A minibinder against a thioredoxin family protein from Terrimonas ferruginea

Our target is a thioredoxin family protein from Terrimonas ferruginea, possibly a single domain of it: MRTIICACLLWALPAWSQSAAFSDIMNNALKENKPVVISFSGSDWCLPCMRMHKEIFDTDRFRQATAGYGFYNADFPRRKKNMPAEAVRAVNDSLAARFNPEGKFPFTVVISPAGKLIHSWEGFPDSGIESFYATLQTIRNDYGK

We start from this 66-residue minibinder: DADRKFAKFLFKRKRELDKMVRKAKSPKARRELAIIYFGVMYLVMTPREREIFNRNAEELLSDYFQ

Here is the predicted structure of the unmutated complex.
Amino acid sequence: MRTIICACLLWALPAWSQSAAFSDIMNNALKENKPVVISFSGSDWCLPCMRMHKEIFDTDRFRQATAGYGFYNADFPRRKKNMPAEAVRAVNDSLAARFNPEGKFPFTVVISPAGKLIHSWEGFPDSGIESFYATLQTIRNDYGK
Amino acid sequence: DADRKFAKFLFKRKRELDKMVRKAKSPKARRELAIIYFGVMYLVMTPREREIFNRNAEELLSDYFQ
Repeated sequence: MRTIICACLLWALPAWSQSAAFSDIMNNALKENKPVVISFSGSDWCLPCMRMHKEIFDTDRFRQATAGYGFYNADFPRRKKNMPAEAVRAVNDSLAARFNPEGKFPFTVVISPAGKLIHSWEGFPDSGIESFYATLQTIRNDYGK
Repeated sequence: DADRKFAKFLFKRKRELDKMVRKAKSPKARRELAIIYFGVMYLVMTPREREIFNRNAEELLSDYFQ
């Protein structure tokens, strides 16, 4: 029973393919020894999350600073028309249960390839944008190769 | 201890998953959501945490494979 259930997690390709983006990010992170940024955001209701995306995540500076990172955005919209597929919601709920149990938005974490929490930011970076990028560089220096 | 804390965490997550799957239309849909939910979590578990999960897997998951 236990062995079969664990094997079923590995063999559930149709359901897993619906969550492939995060699985692919983590598999690549493990292969290349990369940290992973996970963003917890509310794209249609959370104004400071929208600011995070516009001023940080969608910029060339962030893209360059995270060249050695995986990146996954776990979105939690409120409007029915914006709801992701049920499988994607299950992925995002699982990640939030692990890394954002208090349900804070925006919330940003860095995890290791093995899934260990390295760092987190609550809200738009309180210590300022330069400290945010300095932290990303410091973490990246411990990974790769 | 840390092992017992993690086992309690897993069963708390099962209760949250049960709320989510209650809305699912079929036994197949419930099974698929449970596999995704715990599969993602398993992917980000340490080797020790996976060992604890594997030890509890039948109790955590068997309801979804009925």

The site is mostly helical. It takes in the target's I5 to W16, F22 and S23, and the stretch from E86 to F99, with I111, A114 and G115 nearby. The binder lays its second helix across this surface, flanked by its first and third. All structures and binding effects here come from computation, so please don't take them as experimental results. Each round mutates the best binder so far, the incumbent.

We begin in the binder's third helix with E58->S and L61->Y. E58 grazes the target's M1 and I5, and L61 rests against I5. The pair is predicted to weaken affinity greatly. Neither new residue keeps a steady contact, the binder shifts, and its I36 and M41 lose contacts too. Perhaps tyrosine cannot replace leucine's fit against I5.

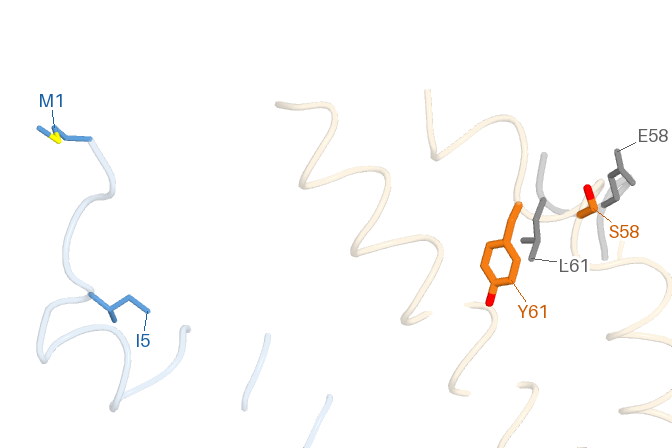
E58->S and L61->Y near the target's M1 and I5, with old side chains gray, new ones orange and target residues blue. These views use one predicted model apiece and draw its polar contacts as dashes; the discussion ignores those that don't recur across predictions.

Round two brings E49->P and F53->V. E49 forms a salt bridge with the target's R98, and F53 leans on its L9. With these introduced, the modelled complex is far weaker, and the binder has no reliable placement. Proline removes the charge and may strain the helix, while valine probably falls short of L9.

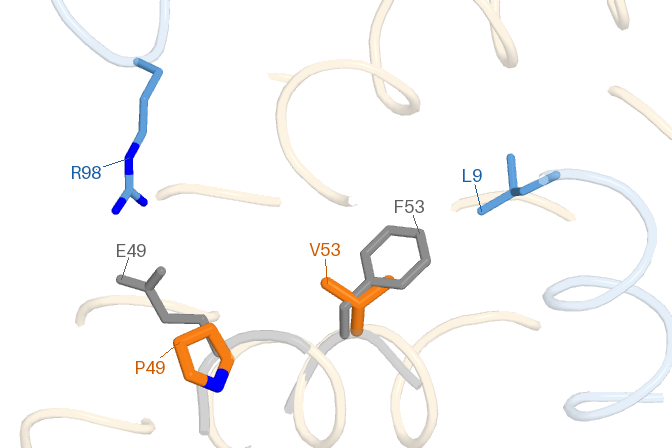
E49->P and F53->V, laid onto the incumbent's pose, with the target's L9 and R98.

Next come V44->H and N54->I. V44 nestles among the target's F22, F99 and G115, and N54 touches its C6. The mutations leave the predicted hold much looser than the incumbent's, and the docking is uncertain. A polar imidazole plausibly suits that greasy pocket poorly, though I54 could share the blame.

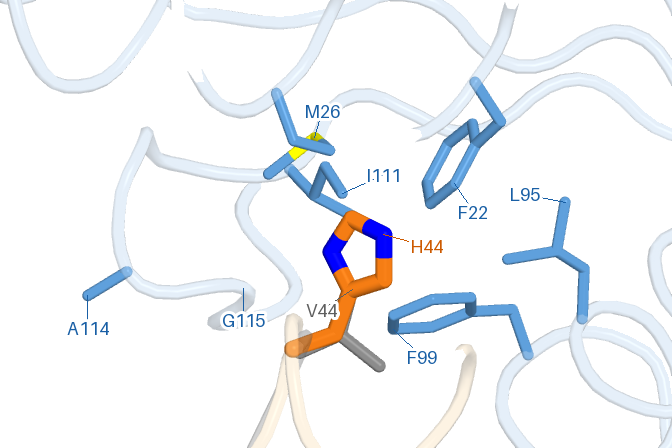
V44->H, laid onto the incumbent's pose, among the target's F22, F99, I111 and G115.

Round four tries V44->F in the same pocket, with A57->M, where alanine brushes the target's I5 and C6. Predicted affinity drops. F44 keeps valine's partners, adds M26 and I111, and makes a backbone hydrogen bond to R98, while M57 reaches R2 and I5. Yet the binder's F9, V40 and L43 each lose a contact, so the added bulk may prop the surfaces apart.

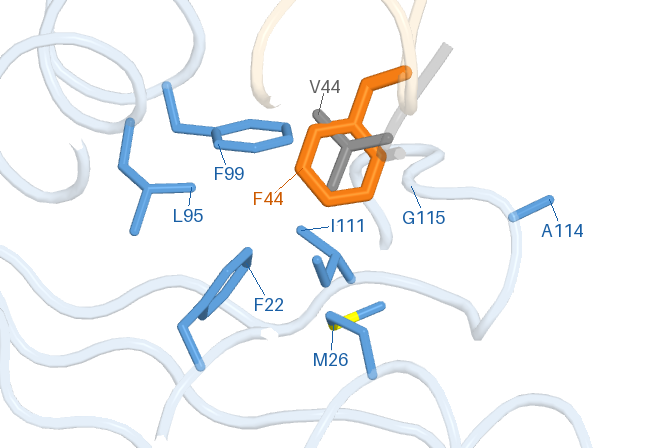
V44->F among the target's F22, M26, F99 and I111.

Now take E49->R and F65->W. E49 is the partner of the target's R98, while F65 has no steady contact. The computed complex is much weaker, with no dependable binding mode. Arginine facing arginine would turn attraction into repulsion, although we cannot separate out the tryptophan's effect.

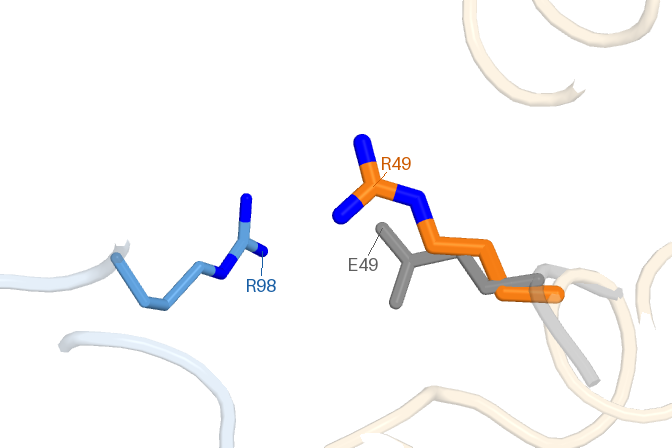
E49->R beside the target's R98.

Round six pairs G39->M, in the second helix, with E58->D. G39 skims the target's L9, and E58 its M1 and I5. The predicted grip loosens sharply, and the binder finds no clear position. I suspect glycine marks a close approach that leaves no room for methionine; aspartate is also a poorer helix former than glutamate.

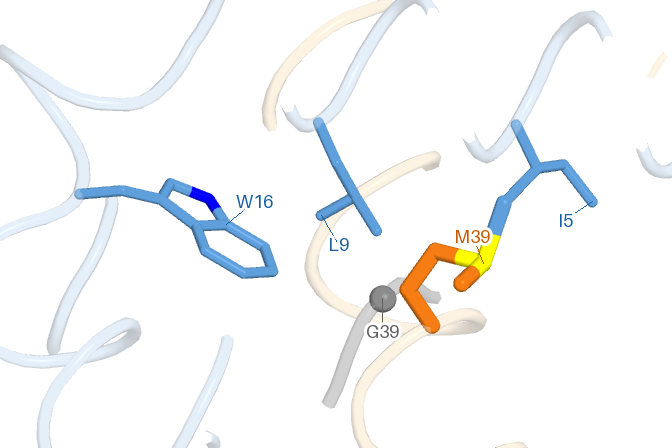
G39->M near the target's I5, L9 and W16.

Then we have L33->Y and M41->Y. L33 lies against the target's E86, and M41 against its S94, with a backbone hydrogen bond as well. This is predicted to cost a great deal of affinity, and no trustworthy arrangement emerges. Either ring may be too bulky where the helices meet.

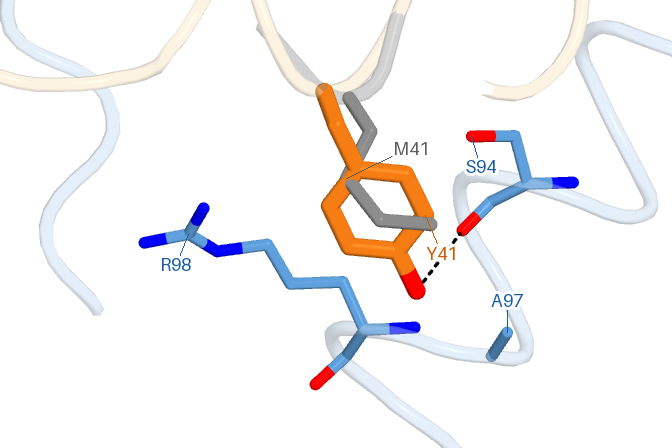
M41->Y by the target's S94, A97 and R98.

Round eight is I36->F with L43->E. I36 covers the target's A15, A87, A90 and V91, and L43 meets its F22 and S23. The modelled complex comes out far weaker, its geometry unresolved. Phenylalanine may crowd those small residues, and glutamate puts a charge beside an aromatic ring.

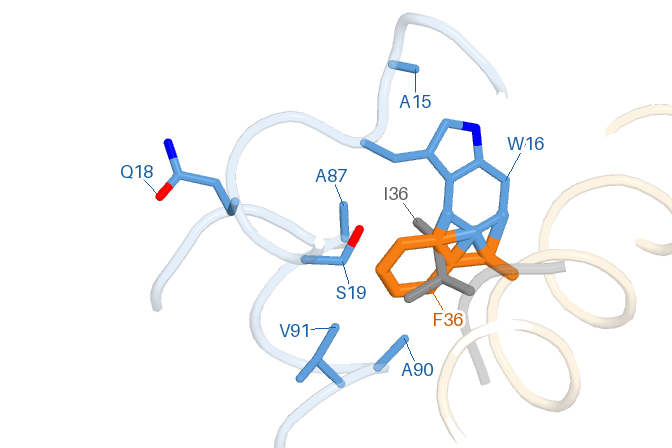
I36->F among the target's A15, A87, A90 and V91.

In round nine we see L33->M and F65->L, the first at the contact with the target's E86, the second at a position without a steady partner. The predicted hold is looser. M33 still meets E86 and L65 just reaches I5, while the binder's M41 stops resting against S94. These small changes don't clearly explain the result.

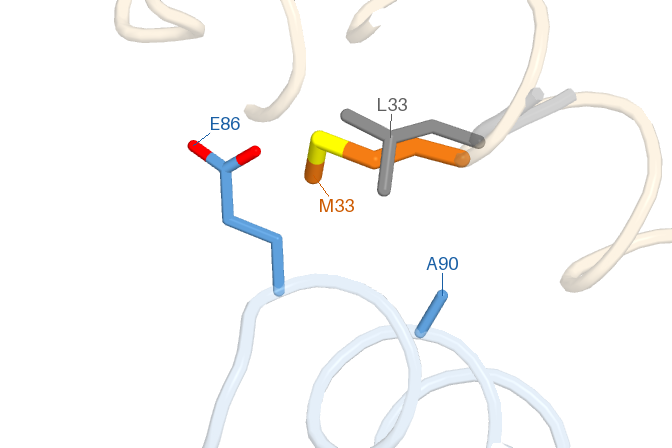
L33->M next to the target's E86 and A90.

Round ten combines I36->L and V40->Q. I36 sits on the alanine-rich patch, and V40 among the target's F22, V91, S94 and L95. Computed affinity falls steeply, and the binder cannot be placed with confidence. Burying a polar amide there is the likelier problem, though leucine's different branching may matter.

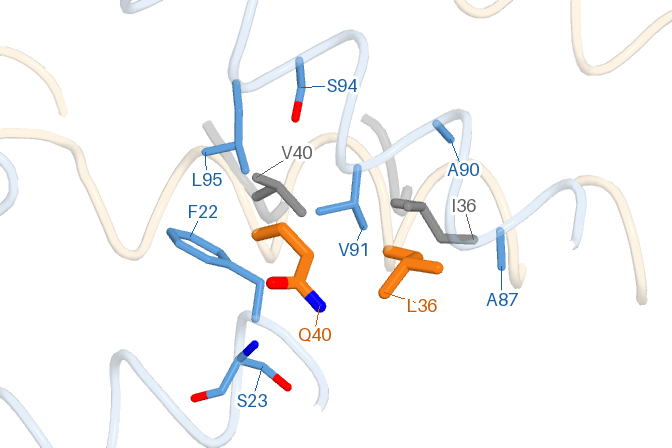
V40->Q and I36->L with the target's F22, A90, V91 and L95.

Next are M41->N, at the contact with the target's S94, and V44->L, in the pocket by its F22 and F99. The complex is predicted to be much weaker, without a settled pose. Asparagine gives up nonpolar surface, and leucine, like the other replacements at 44, is larger than valine and may not fit.

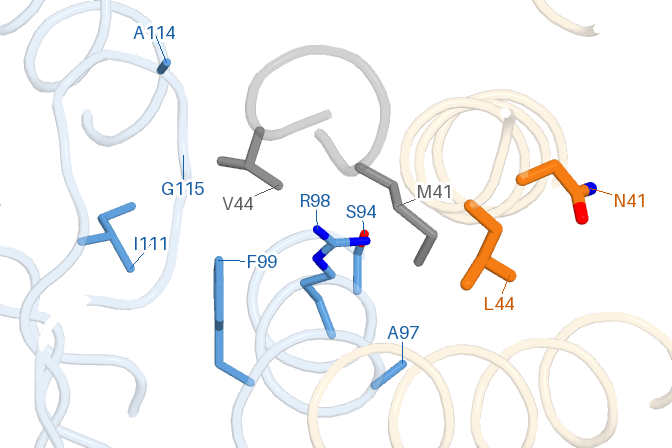
V44->L and M41->N, laid onto the incumbent's pose, with the target's S94, F99 and G115.

Round twelve offers A29->E and M41->L. A29 has no steady partner, while M41 touches and hydrogen-bonds to the target's S94. These leave the predicted hold tighter, so both carry forward in a new incumbent. L41 stays against S94 without the hydrogen bond, and E29 lands near the target's E86, a like charge. That repulsion hardly explains a gain, so compact, helix-friendly leucine is my guess, but neither mutation is tested alone.

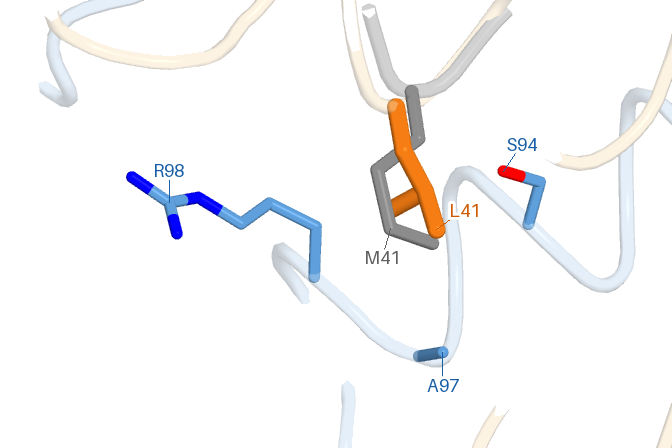
M41->L by the target's S94, A97 and R98.

We move to the first helix for R13->Q and E16->K. R13 lies on the target's A97, and E16 has no steady contact. Predicted affinity improves, and both mutations join the incumbent. Q13 only grazes A97, K16 has no steady partner, and the binder's I35 loses the target's L9. The contacts don't account for the improvement.

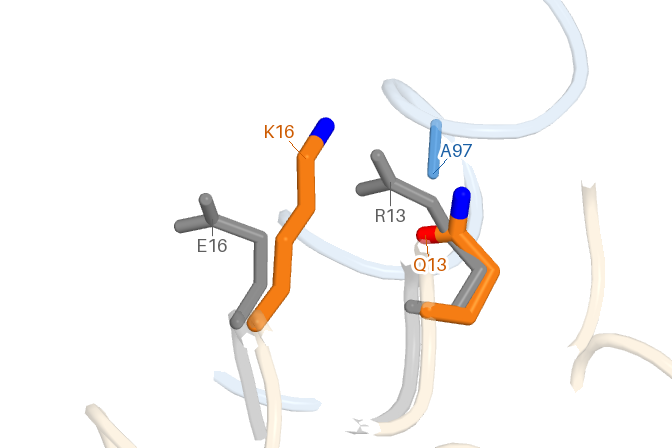
R13->Q and E16->K with the target's A97.

Round fourteen introduces M20->N and M45->F. M20 spans the target's A90 and D93, and M45, in a loop, brushes its A114. The modelled complex is weaker. N20 retains just a light touch on D93, and F45 skims R98 and A114. The binder gains contacts with A15 and regains the L41 hydrogen bond to S94, but its F53 leaves L9. Asparagine is probably too short and polar to cover A90.

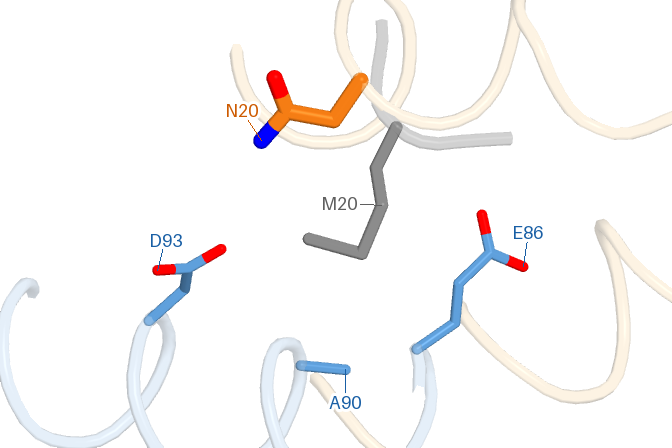
M20->N near the target's E86, A90 and D93.

Now consider F9->L and E58->I. F9 rests on the target's A97, and E58 lightly touches its I5. The predicted hold is far looser than the incumbent's. Neither replacement makes steady contact, although the L41 hydrogen bond to S94 returns. Leucine may lack the ring's reach, and position 58 may prefer glutamate for reasons the contacts don't show.

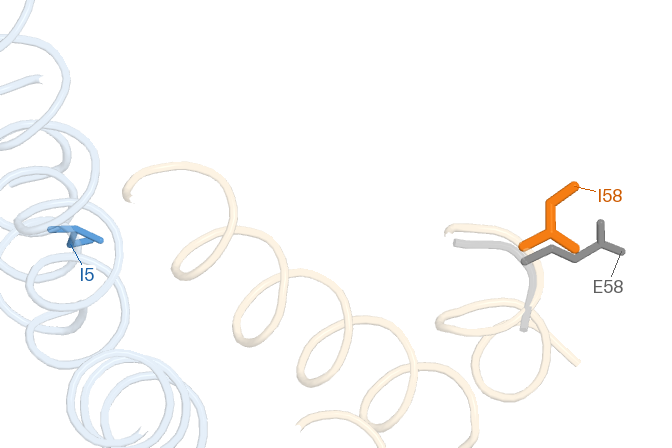
E58->I near the target's I5.

Round sixteen is L33->F with Y42->M. L33 meets the target's E86, and Y42 has no steady partner. The pair is predicted to weaken affinity greatly. F33 touches E86 and A90, and M42 reaches C6, but the binder's M20 loses A90 and its F53 loses L9. The ring seems to take over methionine's spot.

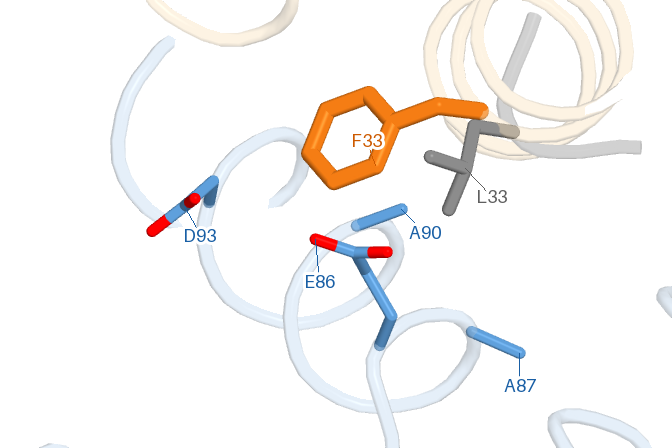
L33->F with the target's E86, A87, A90 and D93.

Round seventeen tries L33->F with A57->L, where leucine 33 meets the target's E86 and alanine 57 grazes its I5. The computed complex is weaker, though less so than in round sixteen. F33 sits on A90, and L57 on I5 and C6. The binder's I35 regains L9, its L41 hydrogen bond returns and its E29 moves away from E86. Still, M20 and F53 lose the same partners as before, which suggests that the ring disturbs the fit.

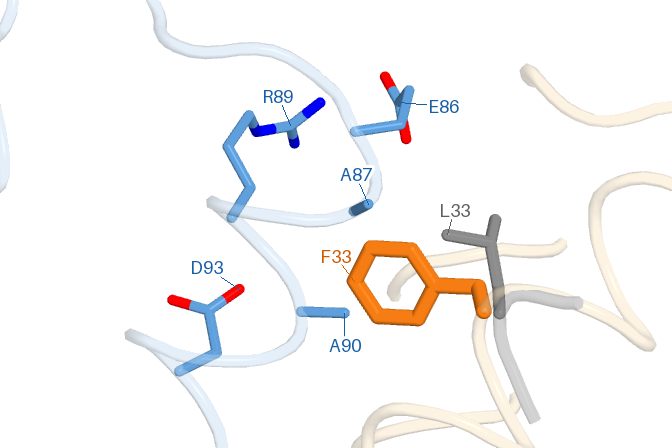
L33->F with the target's E86, R89, A90 and D93.

The best design overall is therefore the one from round thirteen, carrying R13->Q, E16->K, A29->E and M41->L. It is predicted to bind far better than the start, through a confidently modelled interface: DADRKFAKFLFKQKRKLDKMVRKAKSPKERRELAIIYFGVLYLVMTPREREIFNRNAEELLSDYFQ

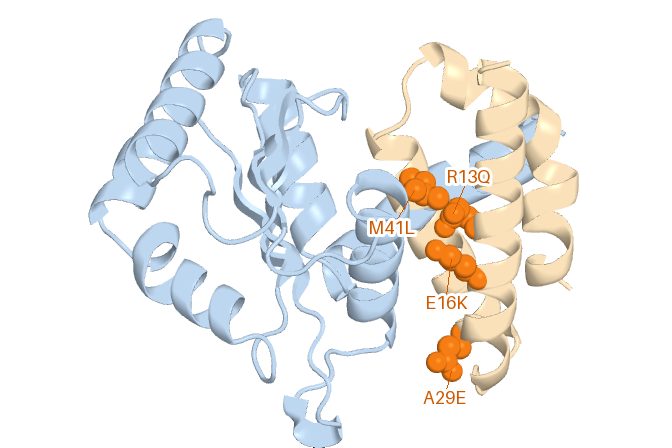
The whole final complex, target pale blue and binder pale orange, with side chains that differ from the start as orange spheres.

So what does this target want? Because mutations come in pairs, single-position preferences are inferences. The predictions favor a second helix with modest aliphatic side chains: I36 on the target's A87, A90 and V91, V40 among its F22, V91 and L95, and V44 by its F22 and F99. Around that core they favor leucines at 33, 41 and 43, room at G39, and Y37 against the target's D93 and S94.

On the flanks, they favor the binder's F9 on A97, a long nonpolar M20 over A90, an acidic E49 facing R98, and hydrophobic F53 and L61 against the target's L9 and I5. They also favor keeping E58, along with Q13, K16 and E29, though contacts explain these poorly. They disfavor polar or charged groups in the nonpolar core, removal of the salt bridge, and larger side chains whose extra contacts come at their neighbors' expense.